The target is an acyl carrier protein from Gilliamella.

Target sequence (residues cited without a prefix): MTNVKNIKNEIVSLLVNNYGIDNENLTNGVTFQQLGIDSIVILDIHFDIEQKFEIDIPEGDINVQQNLTDLVCYLENRNK

Starting antibody Fv (heavy chain H: and light chain L:, each numbered sequentially): VH: EVQLVESGGGLVKPGGSLKLSCTASGFTFSNYKMSWVRQTPEKRLEWVAFINPRGTLSYYPDTVKGRFTISRDNAENTLYLQMSSLKSEDTAIYYCARKGHTPFEYWGLGTTLTVSS VL: DIQMTQSPSSLSASLGGRVTITCKASQDIGNLLAWYQHKPGKGPRLLIHYSDELEPGIPSRFSGSGSGRDYSFSISNLEPEDVATYYCLQYLSPSSFGAGTKLELK

The two are predicted to dock like this:
Amino acid sequence: MTNVKNIKNEIVSLLVNNYGIDNENLTNGVTFQQLGIDSIVILDIHFDIEQKFEIDIPEGDINVQQNLTDLVCYLENRNK
Amino acid sequence: EVQLVESGGGLVKPGGSLKLSCTASGFTFSNYKMSWVRQTPEKRLEWVAFINPRGTLSYYPDTVKGRFTISRDNAENTLYLQMSSLKSEDTAIYYCARKGHTPFEYWGLGTTLTVSS
Amino acid sequence: DIQMTQSPSSLSASLGGRVTITCKASQDIGNLLAWYQHKPGKGPRLLIHYSDELEPGIPSRFSGSGSGRDYSFSISNLEPEDVATYYCLQYLSPSSFGAGTKLELK
């Protein structure tokens, strides 16, 4: 992953501004499924993340059972 | 070169409706998220609508939610904003903007909506 | 929502001079801040994102800096073409603009 100063803030920005998610709900461990994100929308998020971070992510590694912390941790580990 | 050209602005009475269009060229329109952003007479800039590349998701700030509808026709490279129940506060220059890796990275020239009695 | 306080609202400066515009966010925005130039009859032009990253084709006399809540934008070696209104944008959540700064030449 290139040129990302703060992975968490970038993901929050994406989710809030492009998917209409309330920032307050992203800090309490709520899963994407509980936020109302379905399996079709998660594929859009997956694609946006691949473009933003310029990486290839295996299908299923980003999914609706995750919360913000899970996703950020996953992306930080791929940034190594 | 990326080009965005808005049209459809005009004078409308309060409670009226108007539909704006934005024609895109110079890029693969269907790959990009799009937004409408307006500039008020006080020169403030405000985001008013968002749509994803496929046109299946759209979002609005509370100030326009329920009154504005963003849509797109990817075959015609055209973005739309349907506005209804218009208020004097909606008077503004409306810009079509492309979103990509960076926020609001390309803008059109704008089209003016005036809502007046 | 995040409020952006942009200062000053207007300023005048001489050709070849330097100006600085500031934006203060109501909370930490993690450098998710952009700067735009807007001239009448045209759409806004993105100059800088991530607080300090120049967009392709933007002259190096434009610069940005800052972190947390406090951000600055500077133009050095002012030219006549720099007459415009400048806006900051935070894009952490939900995106919001500063009120703008009108730059004029003396």

All structures and changes in binding described here are computed, and none has been checked by measurement.

## Candidate 1: H:H101F

With H:H101F, predicted affinity decreases relative to the starting design, which remains the reference. The histidine, in CDR-H3, only grazes K52. Phenylalanine offers a ring without polar atoms, but the variant cannot be placed reliably on the target, so the contacts leave the drop unexplained.

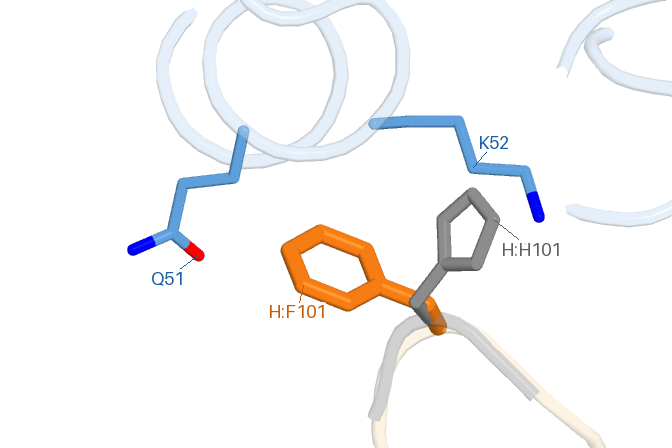
H:H101F near Q51 and K52, with the old side chain in gray, the new one in orange and target residues in blue. Each close-up shows one of several predicted models, with close polar atoms joined by dashes; the discussion ignores those that don't recur across predictions.

## Candidate 2: H:F50Q+L:Y91T

H:F50Q+L:Y91T is predicted to weaken binding, and the reference stands. H:F50 in CDR-H2 lies against N18, while L:Y91 in CDR-L3 hydrogen-bonds through its backbone to S13 and N17. Both aromatic rings give way to smaller polar groups, which may support this patch less well. The new binding mode is uncertain, and neither swap can be singled out.

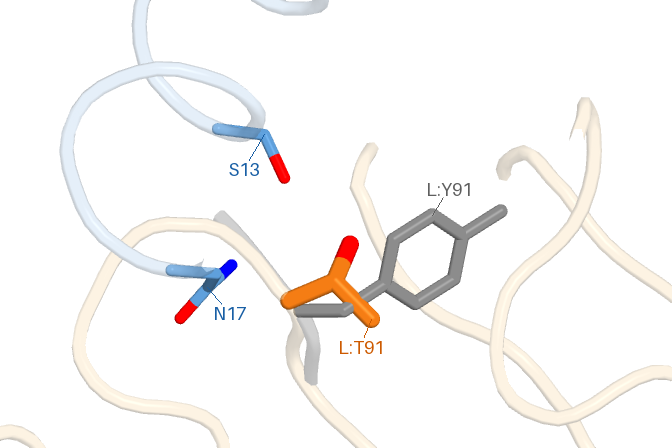
L:Y91T, shown with S13 and N17.

## Candidate 3: H:F50Y+L:Y91K

Predicted affinity falls with H:F50Y+L:Y91K, so both swaps are dropped. Tyrosine adds a hydroxyl to the ring beside N18, and lysine puts a flexible, charged side chain where the backbone meets S13 and N17. Either could disturb the fit, but no dependable model of the complex emerges to distinguish them.

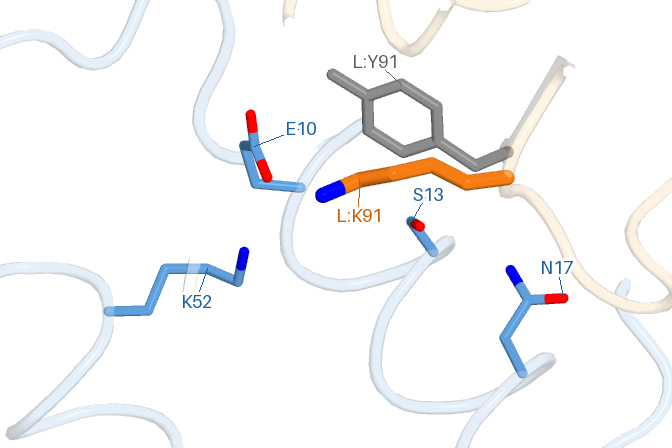
L:Y91K laid onto the reference pose, with E10, S13, N17 and K52.

## Candidate 4: H:K99N+H:G100D

H:K99N+H:G100D increases predicted affinity and becomes the reference. H:K99 gives up its hydrogen bond to N18, and neither new CDR-H3 residue makes a lasting contact with the target. Elsewhere, H:K33 gains a hydrogen bond to N18 and H:N52 loses one to D44. The benefit may be indirect, through the loop's shape or charge, and it belongs to the pair.

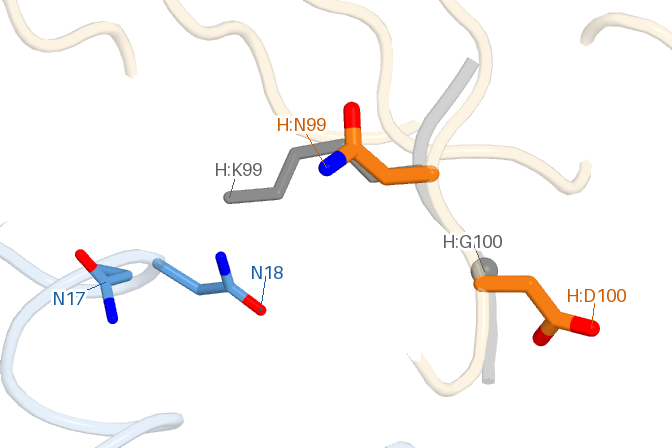
H:K99N+H:G100D, shown with N17 and N18.

## Candidate 5: L:L92G

L:L92G sharply lowers predicted affinity and is set aside. In the reference, this CDR-L3 leucine rests on N9 and V12, on the face of a target helix. Glycine removes that nonpolar cover and makes the loop more flexible. Both are plausible costs, although the variant's placement is too uncertain to show them.

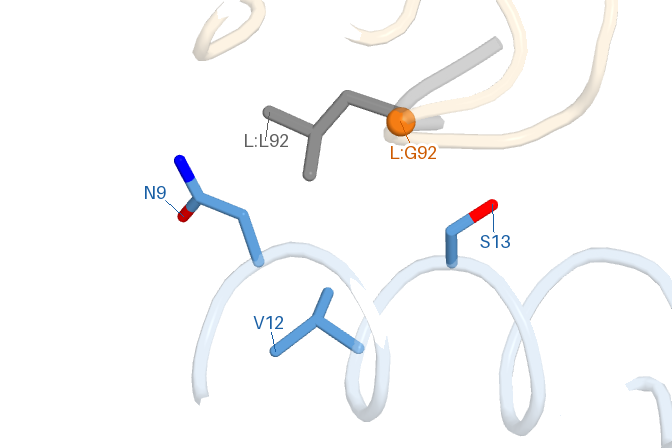
L:L92G beside N9, V12 and S13.

## Candidate 6: L:P94K

L:P94K is predicted to weaken binding greatly, leaving the reference unchanged. The proline sits against V16 and restrains the CDR-L3 backbone. Lysine probably suits neither role, being flexible and bringing a charge toward a hydrophobic side chain. That is an inference, since the variant has no well-defined position on the target.

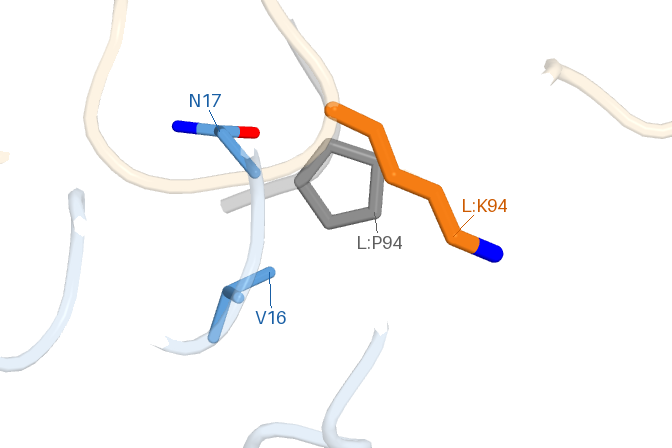
L:P94K beside V16 and N17.

## Candidate 7: H:F50V

Predicted affinity decreases with H:F50V, and the phenylalanine stays. Its ring lies against N18, whereas valine only brushes N17 and N18. The hydrogen bond from H:K33 to N18 also disappears. Hydrophobicity alone seems insufficient here, and the ring's reach may help hold N18 against its partner.

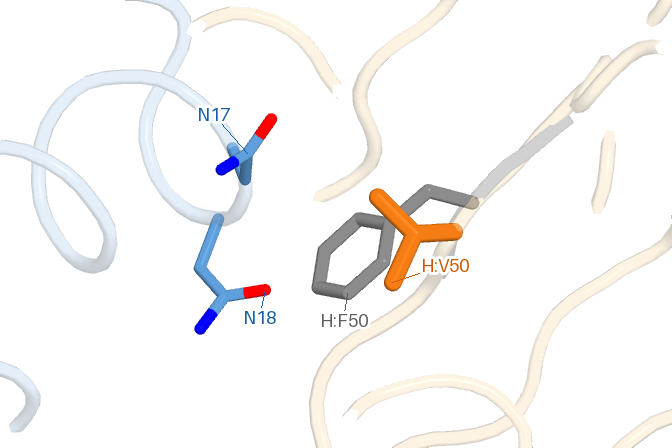
H:F50V, shown with N17 and N18.

## Candidate 8: H:H101F

On the reference carrying H:K99N+H:G100D, H:H101F raises predicted affinity and is carried forward. Here the histidine leans on K52 and hydrogen-bonds to it through its backbone. Phenylalanine loses that bond but lies against both Q51 and K52, whose methylene groups can suit a nonpolar ring. The same swap was unfavorable in candidate 1, so its value depends on the neighboring residues, perhaps because they change how the loop presents the ring.

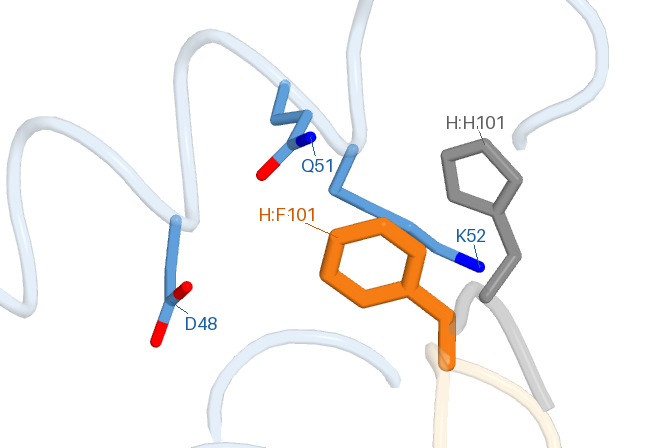
H:H101F with D48, Q51 and K52.

## Candidate 9: L:L92G+L:P94K

L:L92G+L:P94K brings a large fall in predicted affinity and is not kept. The leucine's packing on N9 and V12 and its backbone hydrogen bond to N17 give way to glancing contact with V12 and S13. Lysine only skims V16 and N17, and L:S93 also comes off V16.

Farther away, H:Y59 shifts its hydrogen bond from the backbone of Y19 to that of N17, and the salt bridge between L:D52 and K5 breaks. Each swap was costly alone, and together they appear to loosen the loop's hold on the helix.

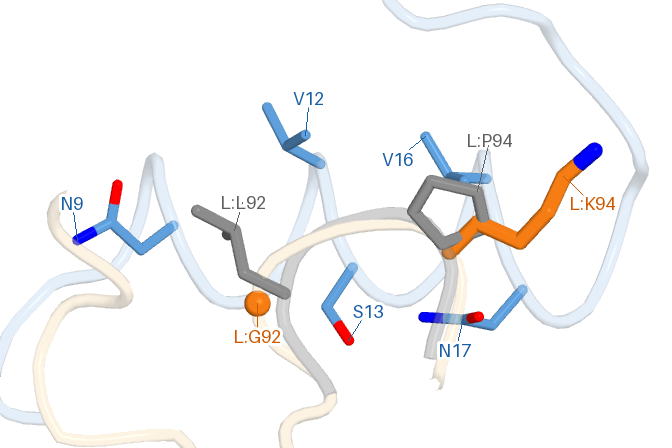
L:L92G+L:P94K along N9, V12, S13, V16 and N17.

## Candidate 10: L:P94K+L:S95A

Predicted affinity drops steeply with L:P94K+L:S95A, so the reference holds. Lysine trades the proline's packing on V16 for a backbone hydrogen bond to N17. Alanine scarcely reaches N17, which L:S95 bonds through both backbone and hydroxyl. L:S93 loses its contacts with V16 and N23, while L:Y50 gains a hydrogen bond to the backbone of N6. The new bonds apparently fail to compensate. Because L:P94K is damaging by itself, the alanine's share is unknown.

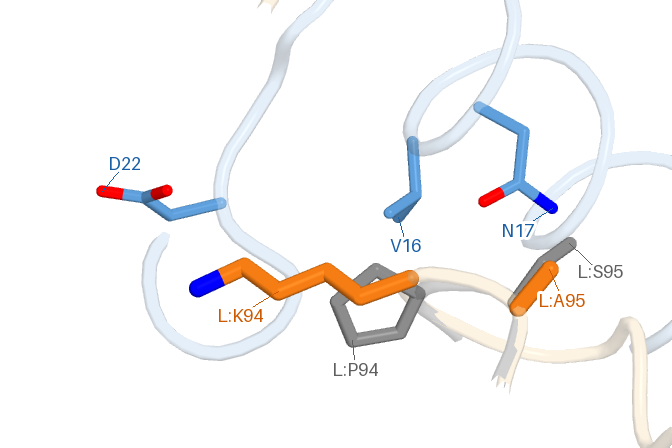
L:P94K+L:S95A with V16, N17 and D22.

## Candidate 11: L:Y50H

L:Y50H leaves predicted affinity essentially unchanged, and the reference keeps its tyrosine. That CDR-L2 residue lies against K5 and E10, hydrogen-bonding to the K5 backbone and to E10. The shorter histidine makes only marginal contact with E10, and the salt bridge from L:D52 to K5 goes too. These interactions may be worth little overall, perhaps because water can replace them.

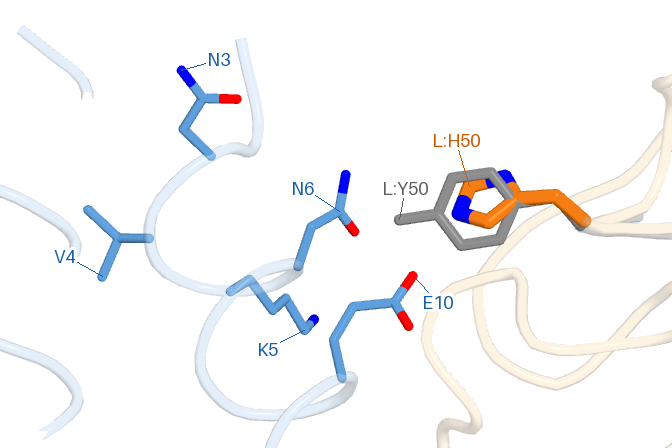
L:Y50H near N3, V4, K5, N6 and E10.

## Candidate 12: L:S93V

L:S93V is predicted to weaken binding substantially and is discarded. The serine nestles against V16 and N23 and hydrogen-bonds to N23. Valine might seem a good partner for V16, but it lacks the hydroxyl, and its branching could crowd the site or strain CDR-L3. The modelled complex is too doubtful to separate these explanations.

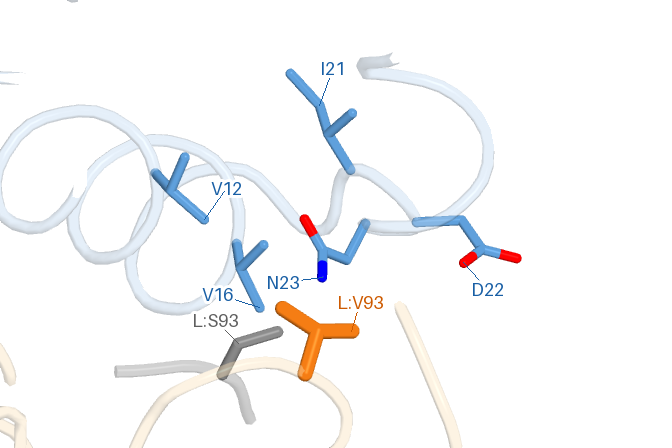
L:S93V among V12, V16, I21, D22 and N23.

## Candidate 13: L:L92G

Tried alone on the present reference, L:L92G causes a large decrease in predicted affinity and is not adopted. The leucine covers N9 and V12, with its backbone bonded to N17, while the glycine variant settles into no convincing orientation. Unlike the swap at H:101, this one behaves alike in both backgrounds, suggesting a persistent need for the side chain.

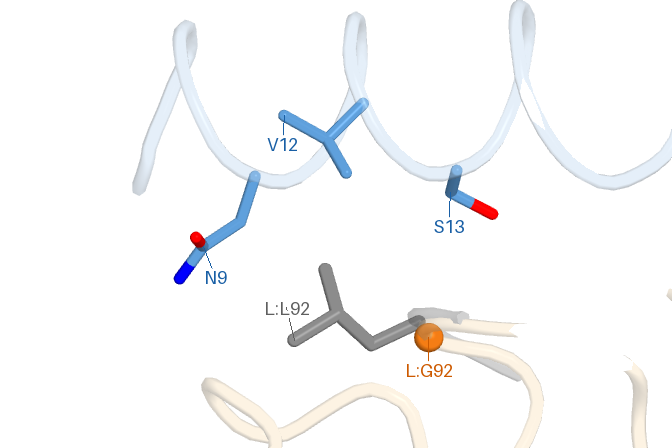
L:L92G laid onto the reference pose, with N9, V12 and S13.

## Candidate 14: L:L32K

With L:L32K, predicted affinity falls a long way, and the reference is retained. This CDR-L1 leucine rests against N9. Nearby E10 might look like a partner for lysine, but no trustworthy binding mode supports a salt bridge. Losing compact nonpolar packing, or partly burying a charge, could account for the result.

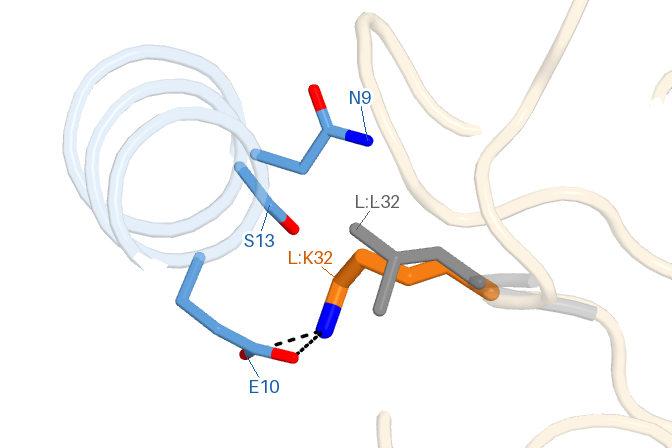
L:L32K with N9, E10 and S13.

## Candidate 15: H:P103L

H:P103L is predicted to strengthen binding and becomes the reference. Neither proline nor leucine makes sustained contact with the target. The adjacent H:T102, however, now hydrogen-bonds to S13 and lies against S13 and L14, while the salt bridge from L:D52 to K5 is lost. Removing the proline's backbone restraint may let CDR-H3 settle onto the helix.

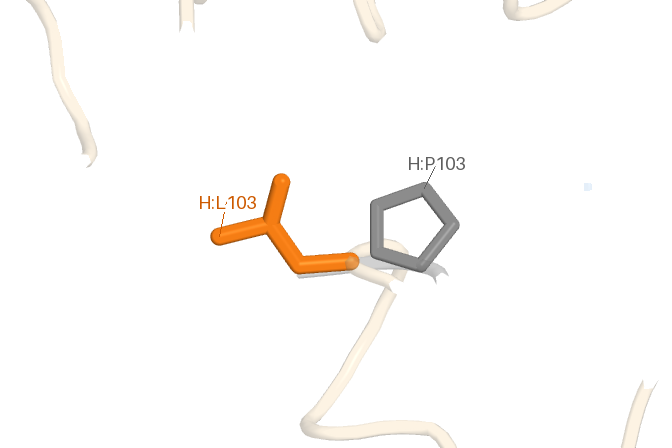
H:P103L, with no target residue close enough to be drawn.

## The resulting design

The best design overall is candidate 15, carrying H:K99N+H:G100D+H:H101F+H:P103L. Its predicted affinity is far higher than that of the starting design, and its interface is modelled with confidence.

Final sequence: VH: EVQLVESGGGLVKPGGSLKLSCTASGFTFSNYKMSWVRQTPEKRLEWVAFINPRGTLSYYPDTVKGRFTISRDNAENTLYLQMSSLKSEDTAIYYCARNDFTLFEYWGLGTTLTVSS VL: DIQMTQSPSSLSASLGGRVTITCKASQDIGNLLAWYQHKPGKGPRLLIHYSDELEPGIPSRFSGSGSGRDYSFSISNLEPEDVATYYCLQYLSPSSFGAGTKLELK

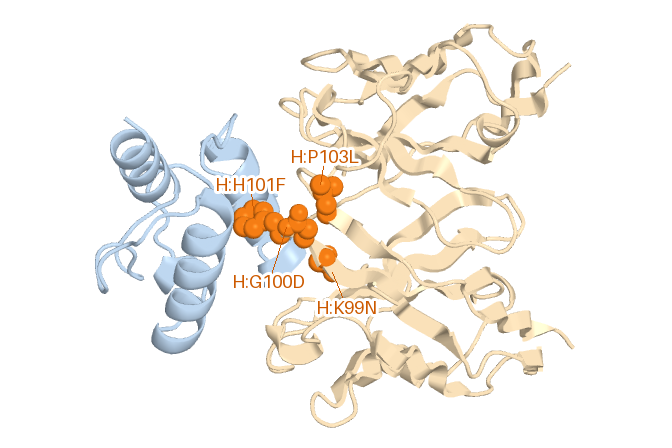
The whole final complex, with the target in pale blue, the binder in pale orange and side chains that differ from the start as orange spheres.

## What this target wants

The predictions favor close packing along the helix from N9 to N18. That means leucines at L:32 and L:92 to cover N9 and V12, and a small serine at L:93 and a proline at L:94 against V16. The backbones of L:Y91, L:L92 and L:S95 hydrogen-bond to N17. Glycine at L:92, valine at L:93 and lysine at L:32 or L:94 are best avoided, whereas L:50 tolerates histidine.

At N18, the predictions prefer phenylalanine to valine at H:50, alongside a hydrogen bond from H:K33. Salt bridges from H:K33 to D48 and H:R54 to D44 persist in the final model, as does the packing of H:L57 and H:Y59 on Y19, although no swap tests them.

The predicted gains all come from CDR-H3, where the favored arrangement puts the H:F101 ring against E10, L14, D48 and K52, and the small polar H:T102 on S13 and L14. Phenylalanine helps only once H:N99 and H:D100 are present. Those residues and H:L103 make no lasting target contact, so they probably serve to position the residues that do.